Fitting a minibinder to a DUF4363 protein

A lone tryptophan marks one end of a helical, methionine-rich surface on the target, a DUF4363 domain-containing protein from a Pyrinomonadaceae bacterium. Every structure and outcome here is a computed view of the interface, with no laboratory measurement behind it.

Target: MKKLLLPIALLSCLAFAGCSKDAEIESFITEFETVTQTMTSKIESGDAEGAKKVFDEKKESLKASWDGIKGARGFQVSEESKKKLMASVTKNVTALSGAVMKGAMKGGNANDMKSLLKEYQDIFKM

Starting binder: EEEEEEEEEDIFEWYDKKKAKIIKKNSDDLFDDFFDLIEKIRKSKVSPEAKEKVEEKAAEDGAELFKQKMIKDILA

In silico complex, binder last:
Amino acid sequence: MKKLLLPIALLSCLAFAGCSKDAEIESFITEFETVTQTMTSKIESGDAEGAKKVFDEKKESLKASWDGIKGARGFQVSEESKKKLMASVTKNVTALSGAVMKGAMKGGNANDMKSLLKEYQDIFKM
Amino acid sequence: EEEEEEEEEDIFEWYDKKKAKIIKKNSDDLFDDFFDLIEKIRKSKVSPEAKEKVEEKAAEDGAELFKQKMIKDILA
């Protein structure tokens, strides 16, 4: 009685609250865009060291935010939030990687640019 | 001065071959390999105009490859 009812009730609450991950996705998108666009702008202006500083200051917060949403499944996330996340990632990663590639070619410090982008990518692989 | 055009074609062919090998390998080291390719372009002895054109091509290709990797990681 109480053993069976309690697990079922908990599952129902989790399923009903599944779309609450949409708010966490919105929060991630906001921080992700702020960090990525700031890094991109600094690299485009020739300030690779400043871009690394921004990333280093924000990487733990960004990783924690990603960890909170990366395991979310379909019932926890609306289709709209998924599309918004994908659009944001597509746009901002393209801009950042483009800036990094050009910076590596023009600034001549390809190892620092490579390391920065690899650390950035590693947030999302875990 | 006219030799610049021949070097342009050689570096584009060389670049396309190297890019194709990196893509075919499709390893977790793909981005490391691509950055090594970028460094070789930057150190090449071709004309500044040829170098700039190959760099623009490489920057666009690298950004696309990285985007595809990121999207795959996010979808997995």
């Amino acid at each position: 009685m109480k053993k069976l009812l309690l697990p079922i009730a908990l599952l129902s609450c989790l399923a009903f609250a599944g779309c609450s991950k949409d708010a966490e996705i919105e929060s991630f998108i906001t921080e992700f865009e702020t960090v990525t666009q700031t890094m991109t702008s600094k690299i485009e202006s020739g300030d690779a060291e400043g871009a690394k500083k921004v990333f280093d200051e924000k990487k733990e917060s960004l990783k924690a935010s990603w960890d909170g949403i990366k395991g979310a499944r379909g019932f926890q996330v609306s289709e709209e939030s998924k599309k918004k996340l994908m659009a944001s990632v597509t746009k901002n990663v393209t801009a950042l990687s483009g800036a990094v590639m050009k910076g590596a070619m023009k600034g001549g410090n390809a190892n620092d640019m490579k390391s920065l982008l690899k650390e950035y990518q590693d947030i999302f692989k875990m | 001065e006219e030799e610049e055009e021949e070097e342009e074609e050689d570096i584009f062919e060389w670049y396309d071959k190297k890019k194709a090998k990196i893509i075919k390998k499709n390893s977790d080291d793909l981005f490391d390999d691509f950055f090594d390719l970028i460094e070789k372009i930057r150190k090449s002895k071709v004309s500044p105009e040829a170098k700039e054109k190959v760099e623009e091509k490489a920057a666009e290709d690298g950004a696309e490859l990285f985007k595809q990797k990121m999207i795959k990681d996010i979808l997995a």

The 76-residue binder meets the target with its helices 2 and 3. Trp66 and all residues numbered above 76 are the target's, and the others named are the binder's. Each design modifies the template, meaning the best binder so far.

Design 1. I71V shortens a helix 3 isoleucine that grazes target Thr90. Introduced into the binder, it gives a predicted affinity that is roughly conserved, and the template stays. Val71 only brushes Val89 and Thr90, so little seems to be at stake in this pose.

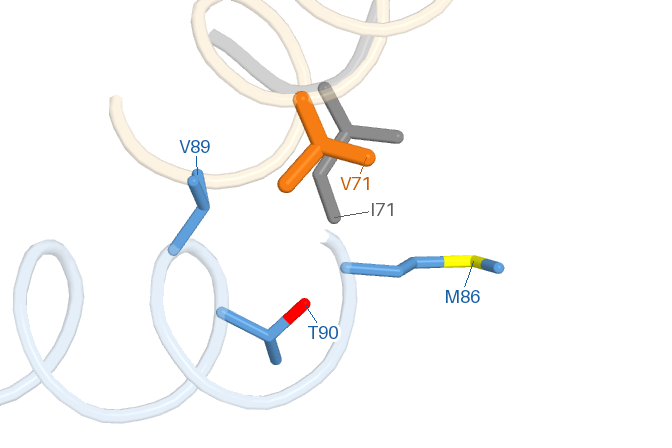
I71V, with the old side chain gray, the new one orange, and target Met86, Val89 and Thr90 blue. The close-ups each come from a single predicted structure, whose polar contacts are dashed; the text counts only contacts that most of the models share.

Design 2. F66Y+L75F changes Phe66, which lies against target Val93, Ser97, Leu117, Tyr120 and Gln121, and Leu75, which meets Met86. This variant is a stronger predicted binder and becomes the template. Tyr66 keeps most of that packing and hydrogen-bonds to the Leu117 backbone, while Phe75 spans Leu85, Met86 and Val89. Either the bond or the wider hydrophobic coverage could be responsible.

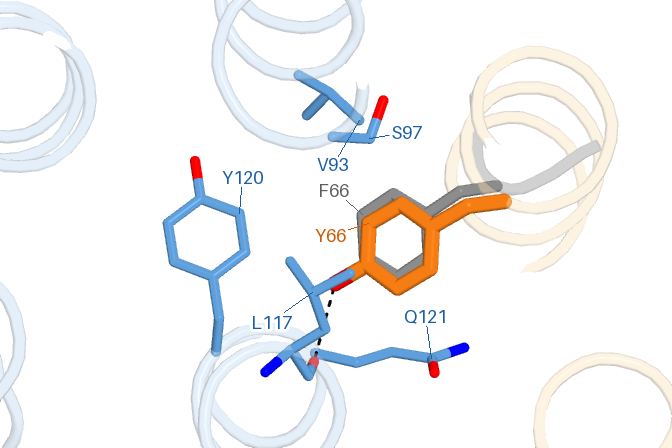
F66Y beside target Val93, Ser97, Leu117, Tyr120 and Gln121.

Design 3. D32F+A58D replaces Asp32 on helix 2, salt-bridged to target Lys118, and Ala58 on helix 3, which skims Met105. With both in place, predicted binding falls. Phe32 rests on Lys114, Leu117 and Lys118, and Asp58 hardly reaches Met101. Losing a charge pair and putting a carboxylate near methionine are both plausible costs.

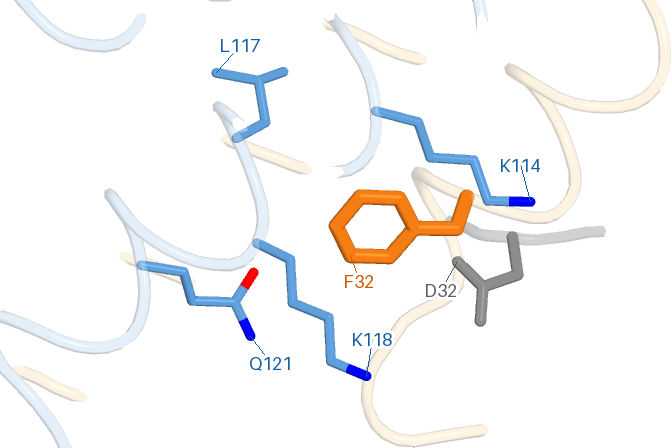
D32F beside target Lys114, Leu117, Lys118 and Gln121.

Design 4. I38D+E55K alters one residue on each contacting helix, both touching target Met105. The modelled binder is likely looser than the template. Both new residues still touch Met105, and Lys55 hydrogen-bonds to its backbone. Stripping water from Asp38 against a nonpolar side chain may outweigh that bond.

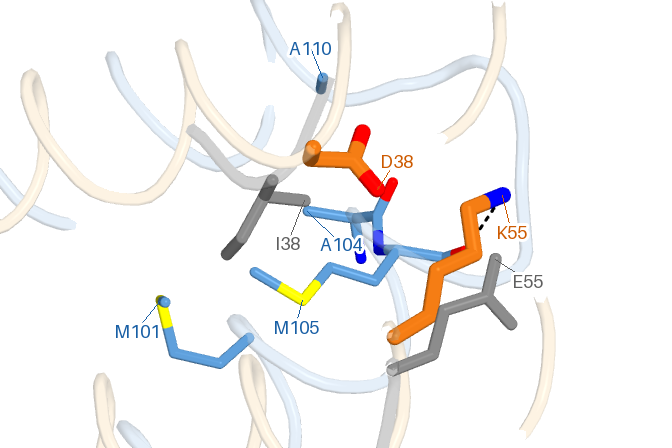
I38D+E55K near target Met101, Ala104, Met105 and Ala110.

Design 5. F31L+I38L changes two helix 2 residues, Phe31 on target Met101 and Leu117, and Ile38 on Met105. What this does to predicted binding is improve it, so both substitutions carry forward. Leu31 lies along Lys114, Leu117 and Lys118, while Leu38 makes only light contact. Salt bridges appear from Asp28 to Lys118 and from Asp32 to Lys114, suggesting that the helix seats better.

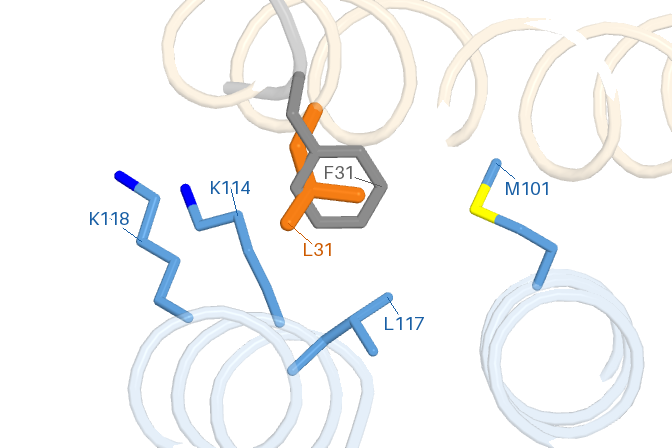
F31L beside target Met101, Lys114, Leu117 and Lys118.

Design 6. A63Y enlarges Ala63 on helix 3, which touches target Ser97 and Met101 and makes a backbone hydrogen bond to Ser97. This variant is expected to be a far weaker binder than the template. Tyr63 meets Thr94, Ser97 and Gly98, but several helix 2 contacts disappear. The ring probably wedges the proteins apart.

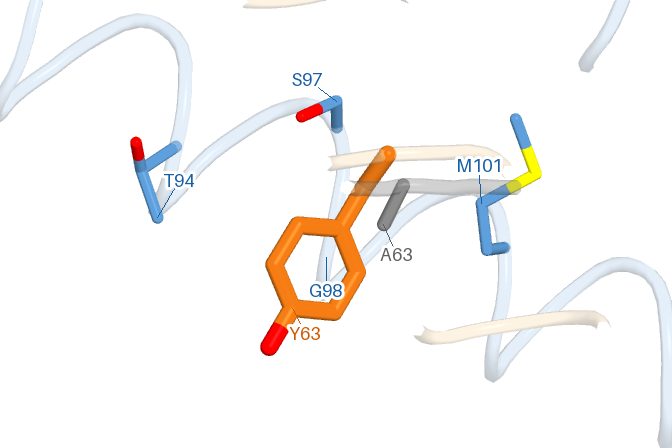
A63Y beside target Thr94, Ser97, Gly98 and Met101.

Design 7. E55K+K67S replaces Glu55, on target Met105, and Lys67, on Val93 and Thr94. Introduced together, they give an improved predicted affinity and a new template. Lys55 hydrogen-bonds to the Met105 backbone, Glu56 takes over the packing there, and Ser67 retains Val93. Either substitution could help, and the result points toward Asp38 as the liability in design 4.

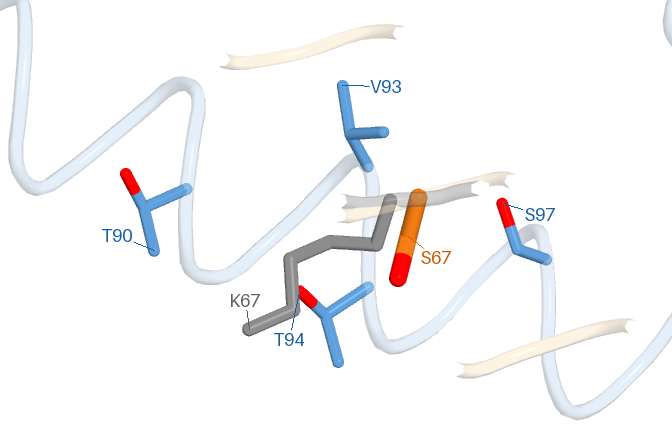
K67S beside target Thr90, Val93, Thr94 and Ser97.

Design 8. M70F+F75L changes Met70, which touches target Val93, Tyr120, Gln121, Phe124 and Met126, and Phe75, on Leu85, Met86 and Val89. With these in place, computed binding falls sharply. Phe70 misses Met126, and Leu75 holds only Met86. A rigid ring may crowd position 70, or the smaller residue at 75 may leave too much uncovered.

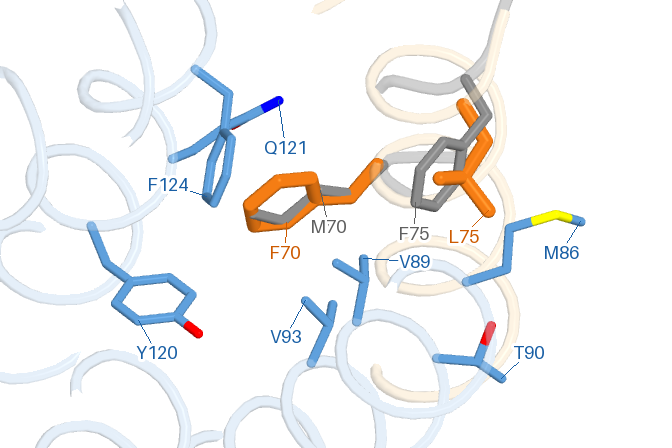
M70F+F75L with target Met86, Val89, Val93, Tyr120, Gln121 and Phe124.

Design 9. M70L alone replaces that same methionine, with its reach from target Val93 to Met126. The prediction is a tighter binder, which becomes the template. Leu70 itself keeps only Gln121, so its own contacts do not explain the gain. The benefit may be indirect, since Asp28 now engages Lys118 and Gln121, and Leu38 settles on Ala104.

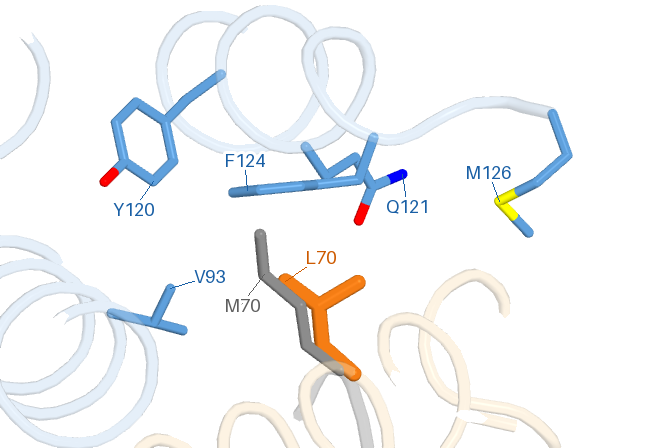
M70L beside target Val93, Tyr120, Gln121, Phe124 and Met126.

Design 10. L31I+A63S changes Leu31, on target Lys114, Leu117 and Lys118, and Ala63, on Ser97 and Met101. The effect on modelled binding is a large reduction. Ile31 loses Lys114 and Ser63 loses Met101. Branching near the backbone at 31 and a hydroxyl at 63 could each disturb a close fit.

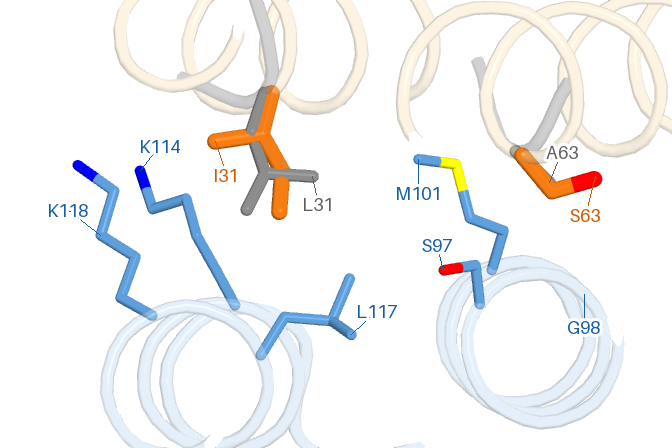
L31I+A63S with target Ser97, Met101, Lys114, Leu117 and Lys118.

Design 11. A59F puts a ring where Ala59 of helix 3 meets target Met101 and Met105. This variant is a much weaker predicted binder than the template. Phe59 adds Lys102, but Asp28 and Leu31 both let go of Lys118. As with Tyr63, bulk here seems to displace helix 2.

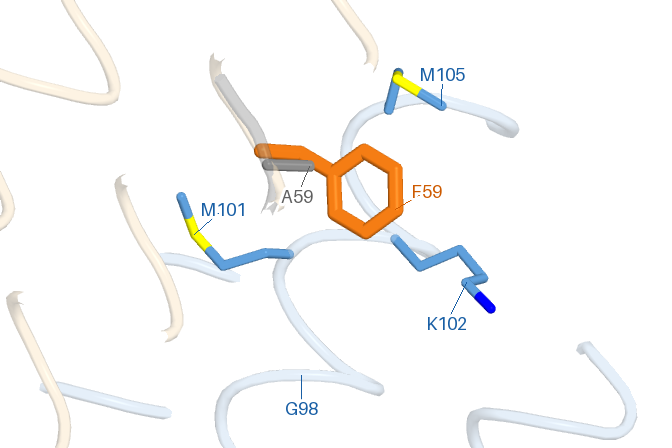
A59F beside target Gly98, Met101, Lys102 and Met105.

Design 12. Y66T+S67N replaces Tyr66, now resting on target Leu117 and hydrogen-bonded to Gln121, and Ser67, on Val93 and Thr94. Introduced into the binder, the pair severely compromises predicted affinity. Asn67 bonds to Ser97, but Thr66 scarcely reaches Gln121 and Asp28 loses both partners. Threonine is probably too short to stand in for the ring, though Asn67 may contribute.

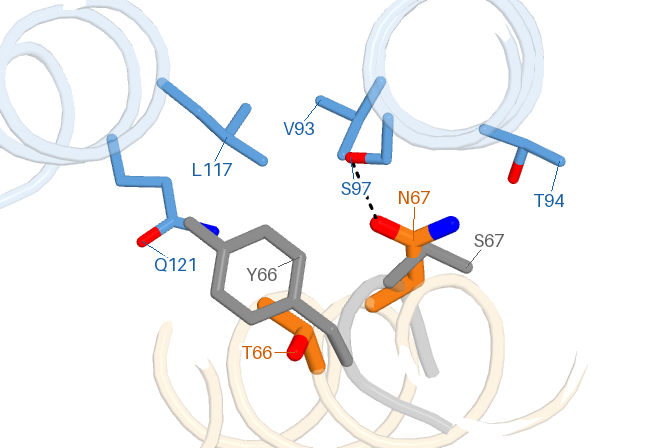
Y66T+S67N with target Val93, Thr94, Ser97, Leu117 and Gln121.

Design 13. K57L+A63S changes Lys57, which has no lasting contact with the target, and Ala63, on Ser97 and Met101. As a variant of the template, it is a weaker predicted binder. Leu57 stays off the interface and Ser63 keeps both neighbours, yet Asp28 disengages. A second loss involving Ser63 casts suspicion on the hydroxyl without isolating it.

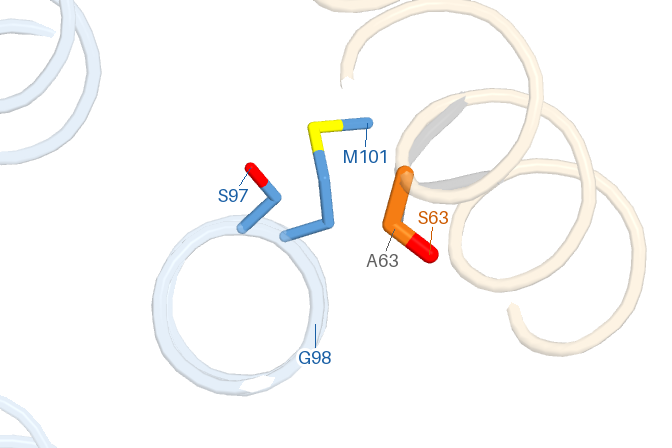
A63S beside target Ser97, Gly98 and Met101.

Design 14. L38K+F75I replaces Leu38, on target Ala104 and Met105, and Phe75, on Leu85, Met86 and Val89. With both in place, expected binding drops steeply. Lys38 hydrogen-bonds to the Ala104 and Gly107 backbones, but Lys55 and Glu56 release Met105, and Ile75 reaches only Met86. The new bonds apparently cannot repay losses at both ends of the site.

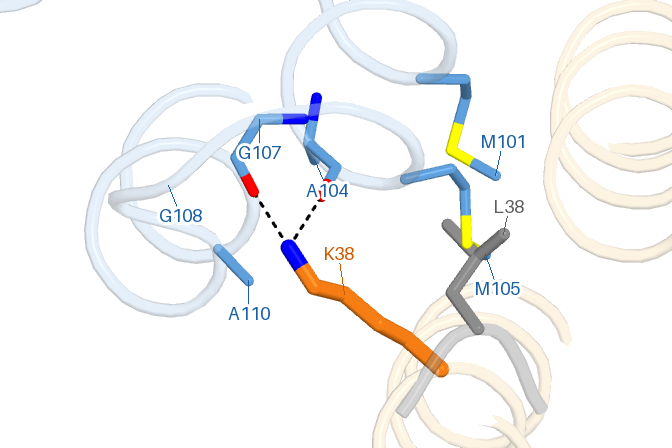
L38K near target Ala104, Met105, Gly107 and Ala110.

Design 15. F35V+I71H changes Phe35 of helix 2, nestled among target Met101, Ala104, Ala110, Met113 and Lys114, and Ile71, now on Thr90 and Val93. The computed binder is likely much looser than the template. Val35 keeps only Lys114, while His71 touches Met86 and bonds to Thr90. An emptied hydrophobic pocket is a likely cause, though histidine may share the blame.

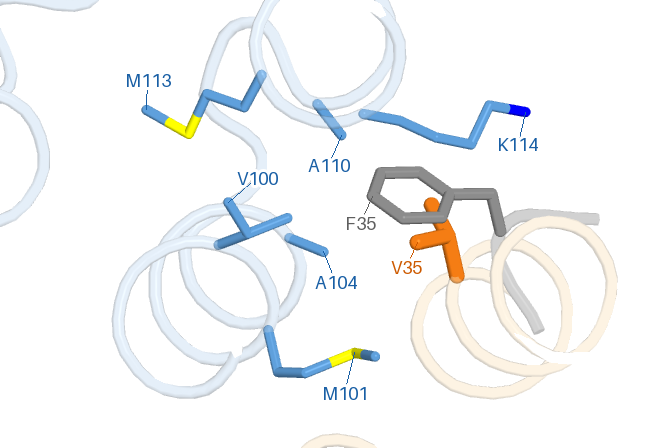
F35V among target Met101, Ala104, Ala110, Met113 and Lys114.

Design 16. A63Q+S67G alters successive turns of helix 3, Ala63 on target Ser97 and Met101, and Ser67 on Val93 and Thr94. What it does to predicted binding is reduce it greatly. Gln63 bonds to the Thr94 backbone but leaves Met101, and Gly67 just grazes Val93. Crowding at 63 and glycine's poor helix propensity could both matter.

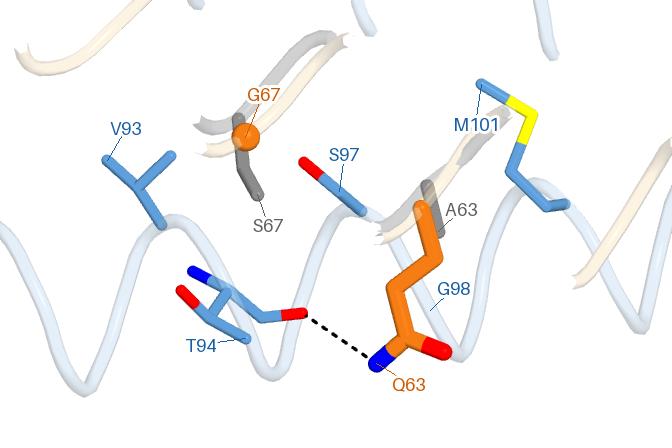
A63Q+S67G with target Val93, Thr94, Ser97, Gly98 and Met101.

Design 17. K55F+F75L replaces Lys55, bonded to the target's Met105 backbone, and Phe75, on Leu85, Met86 and Val89. This variant is modelled as a far weaker binder. Phe55 trades the bond for packing on Lys102, Ala104 and Met105, while Leu75 again holds only Met86. The repeated losses suggest that the ring at 75 matters, although it never changes alone.

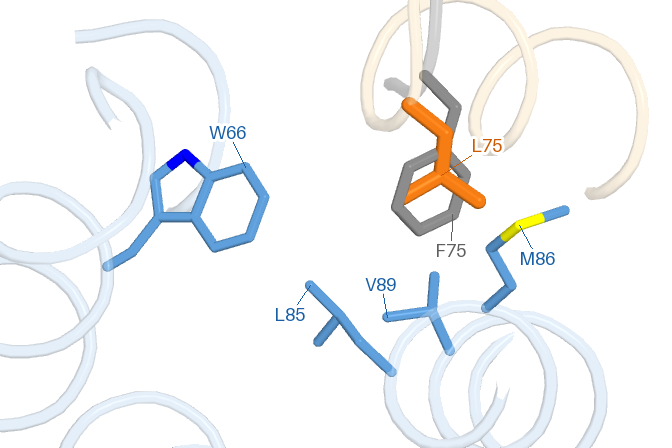
F75L beside target Trp66, Leu85, Met86 and Val89.

Design 18. I71Q+I74L changes Ile71, on target Thr90 and Val93, and Ile74, on target Trp66, Val89 and Phe124. Introduced together, they compromise predicted affinity. Gln71 bonds to Thr90 but gives up Val93, and Leu74 exchanges Val89 for Met126. Poorer coverage of the two valines may explain it.

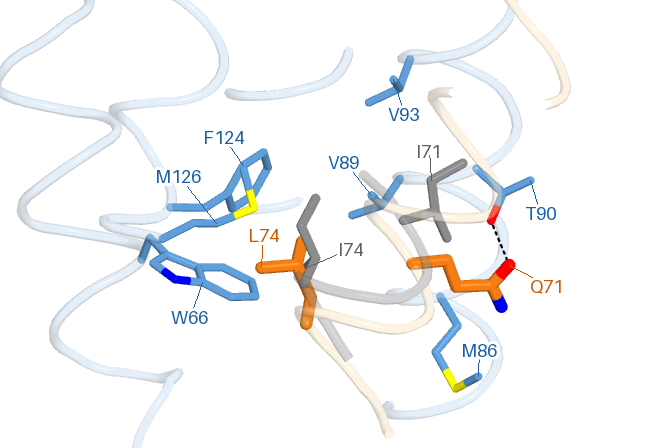
I71Q+I74L with target Trp66, Val89, Thr90, Val93, Phe124 and Met126.

Design 19. E1N replaces the binder's first residue, in a loop with no persistent target contact. The variant is predicted to be about as effective a binder as the template, which is kept. Asn1 makes no regular contact either, consistent with a position outside the interface.

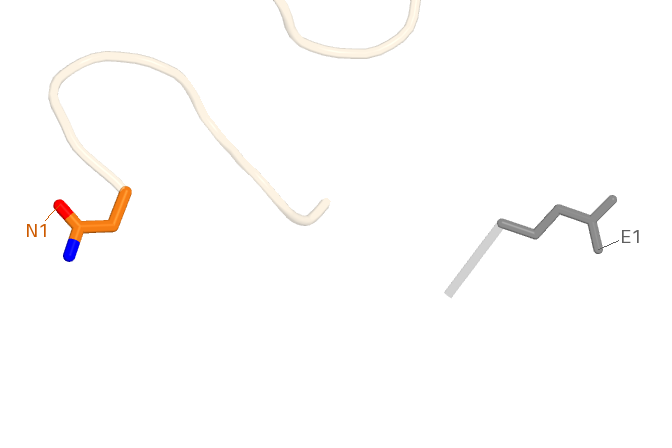
E1N, with the old binder laid onto the new pose and no target residue close enough to draw.

The best overall is design 9, carrying F31L+I38L+E55K+F66Y+K67S+M70L+L75F. Its interface is confidently modelled, and its predicted binding is far better than the starting binder's.

Final binder: EEEEEEEEEDIFEWYDKKKAKIIKKNSDDLLDDFFDLLEKIRKSKVSPEAKEKVKEKAAEDGAELYSQKLIKDIFA

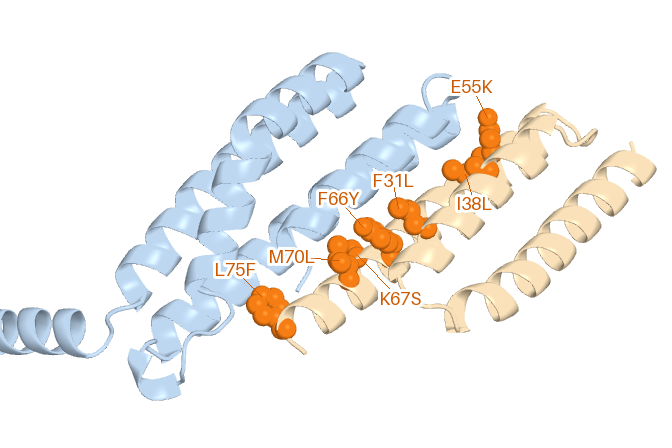
The final complex, with the target pale blue, the binder pale orange and side chains that differ from the start as orange spheres.

So what does this target want? The predictions favor hydrophobic anchors at both ends of the site: binder Phe35 between target Met101 and Met113, and binder Ile74 and Phe75 over target Trp66, Leu85, Met86, Val89 and Phe124. Elsewhere they favor leucine at 31, 38 and 70, an aliphatic residue at 71, and Tyr66 next to a small Ser67. Polar contacts complete the fit, with Asp28 and Asp32 facing the target's Lys114 and Lys118 patch and Lys55 reaching the Met105 backbone. Many of these preferences rest on paired substitutions and remain tentative.

The clearest thing to avoid is bulk at binder positions 59 and 63, where alanine appears to let the helices sit close. The predictions also lean against charge at 38 and against shrinking the rings at 35, 66 or 75, even when the same design gains a hydrogen bond.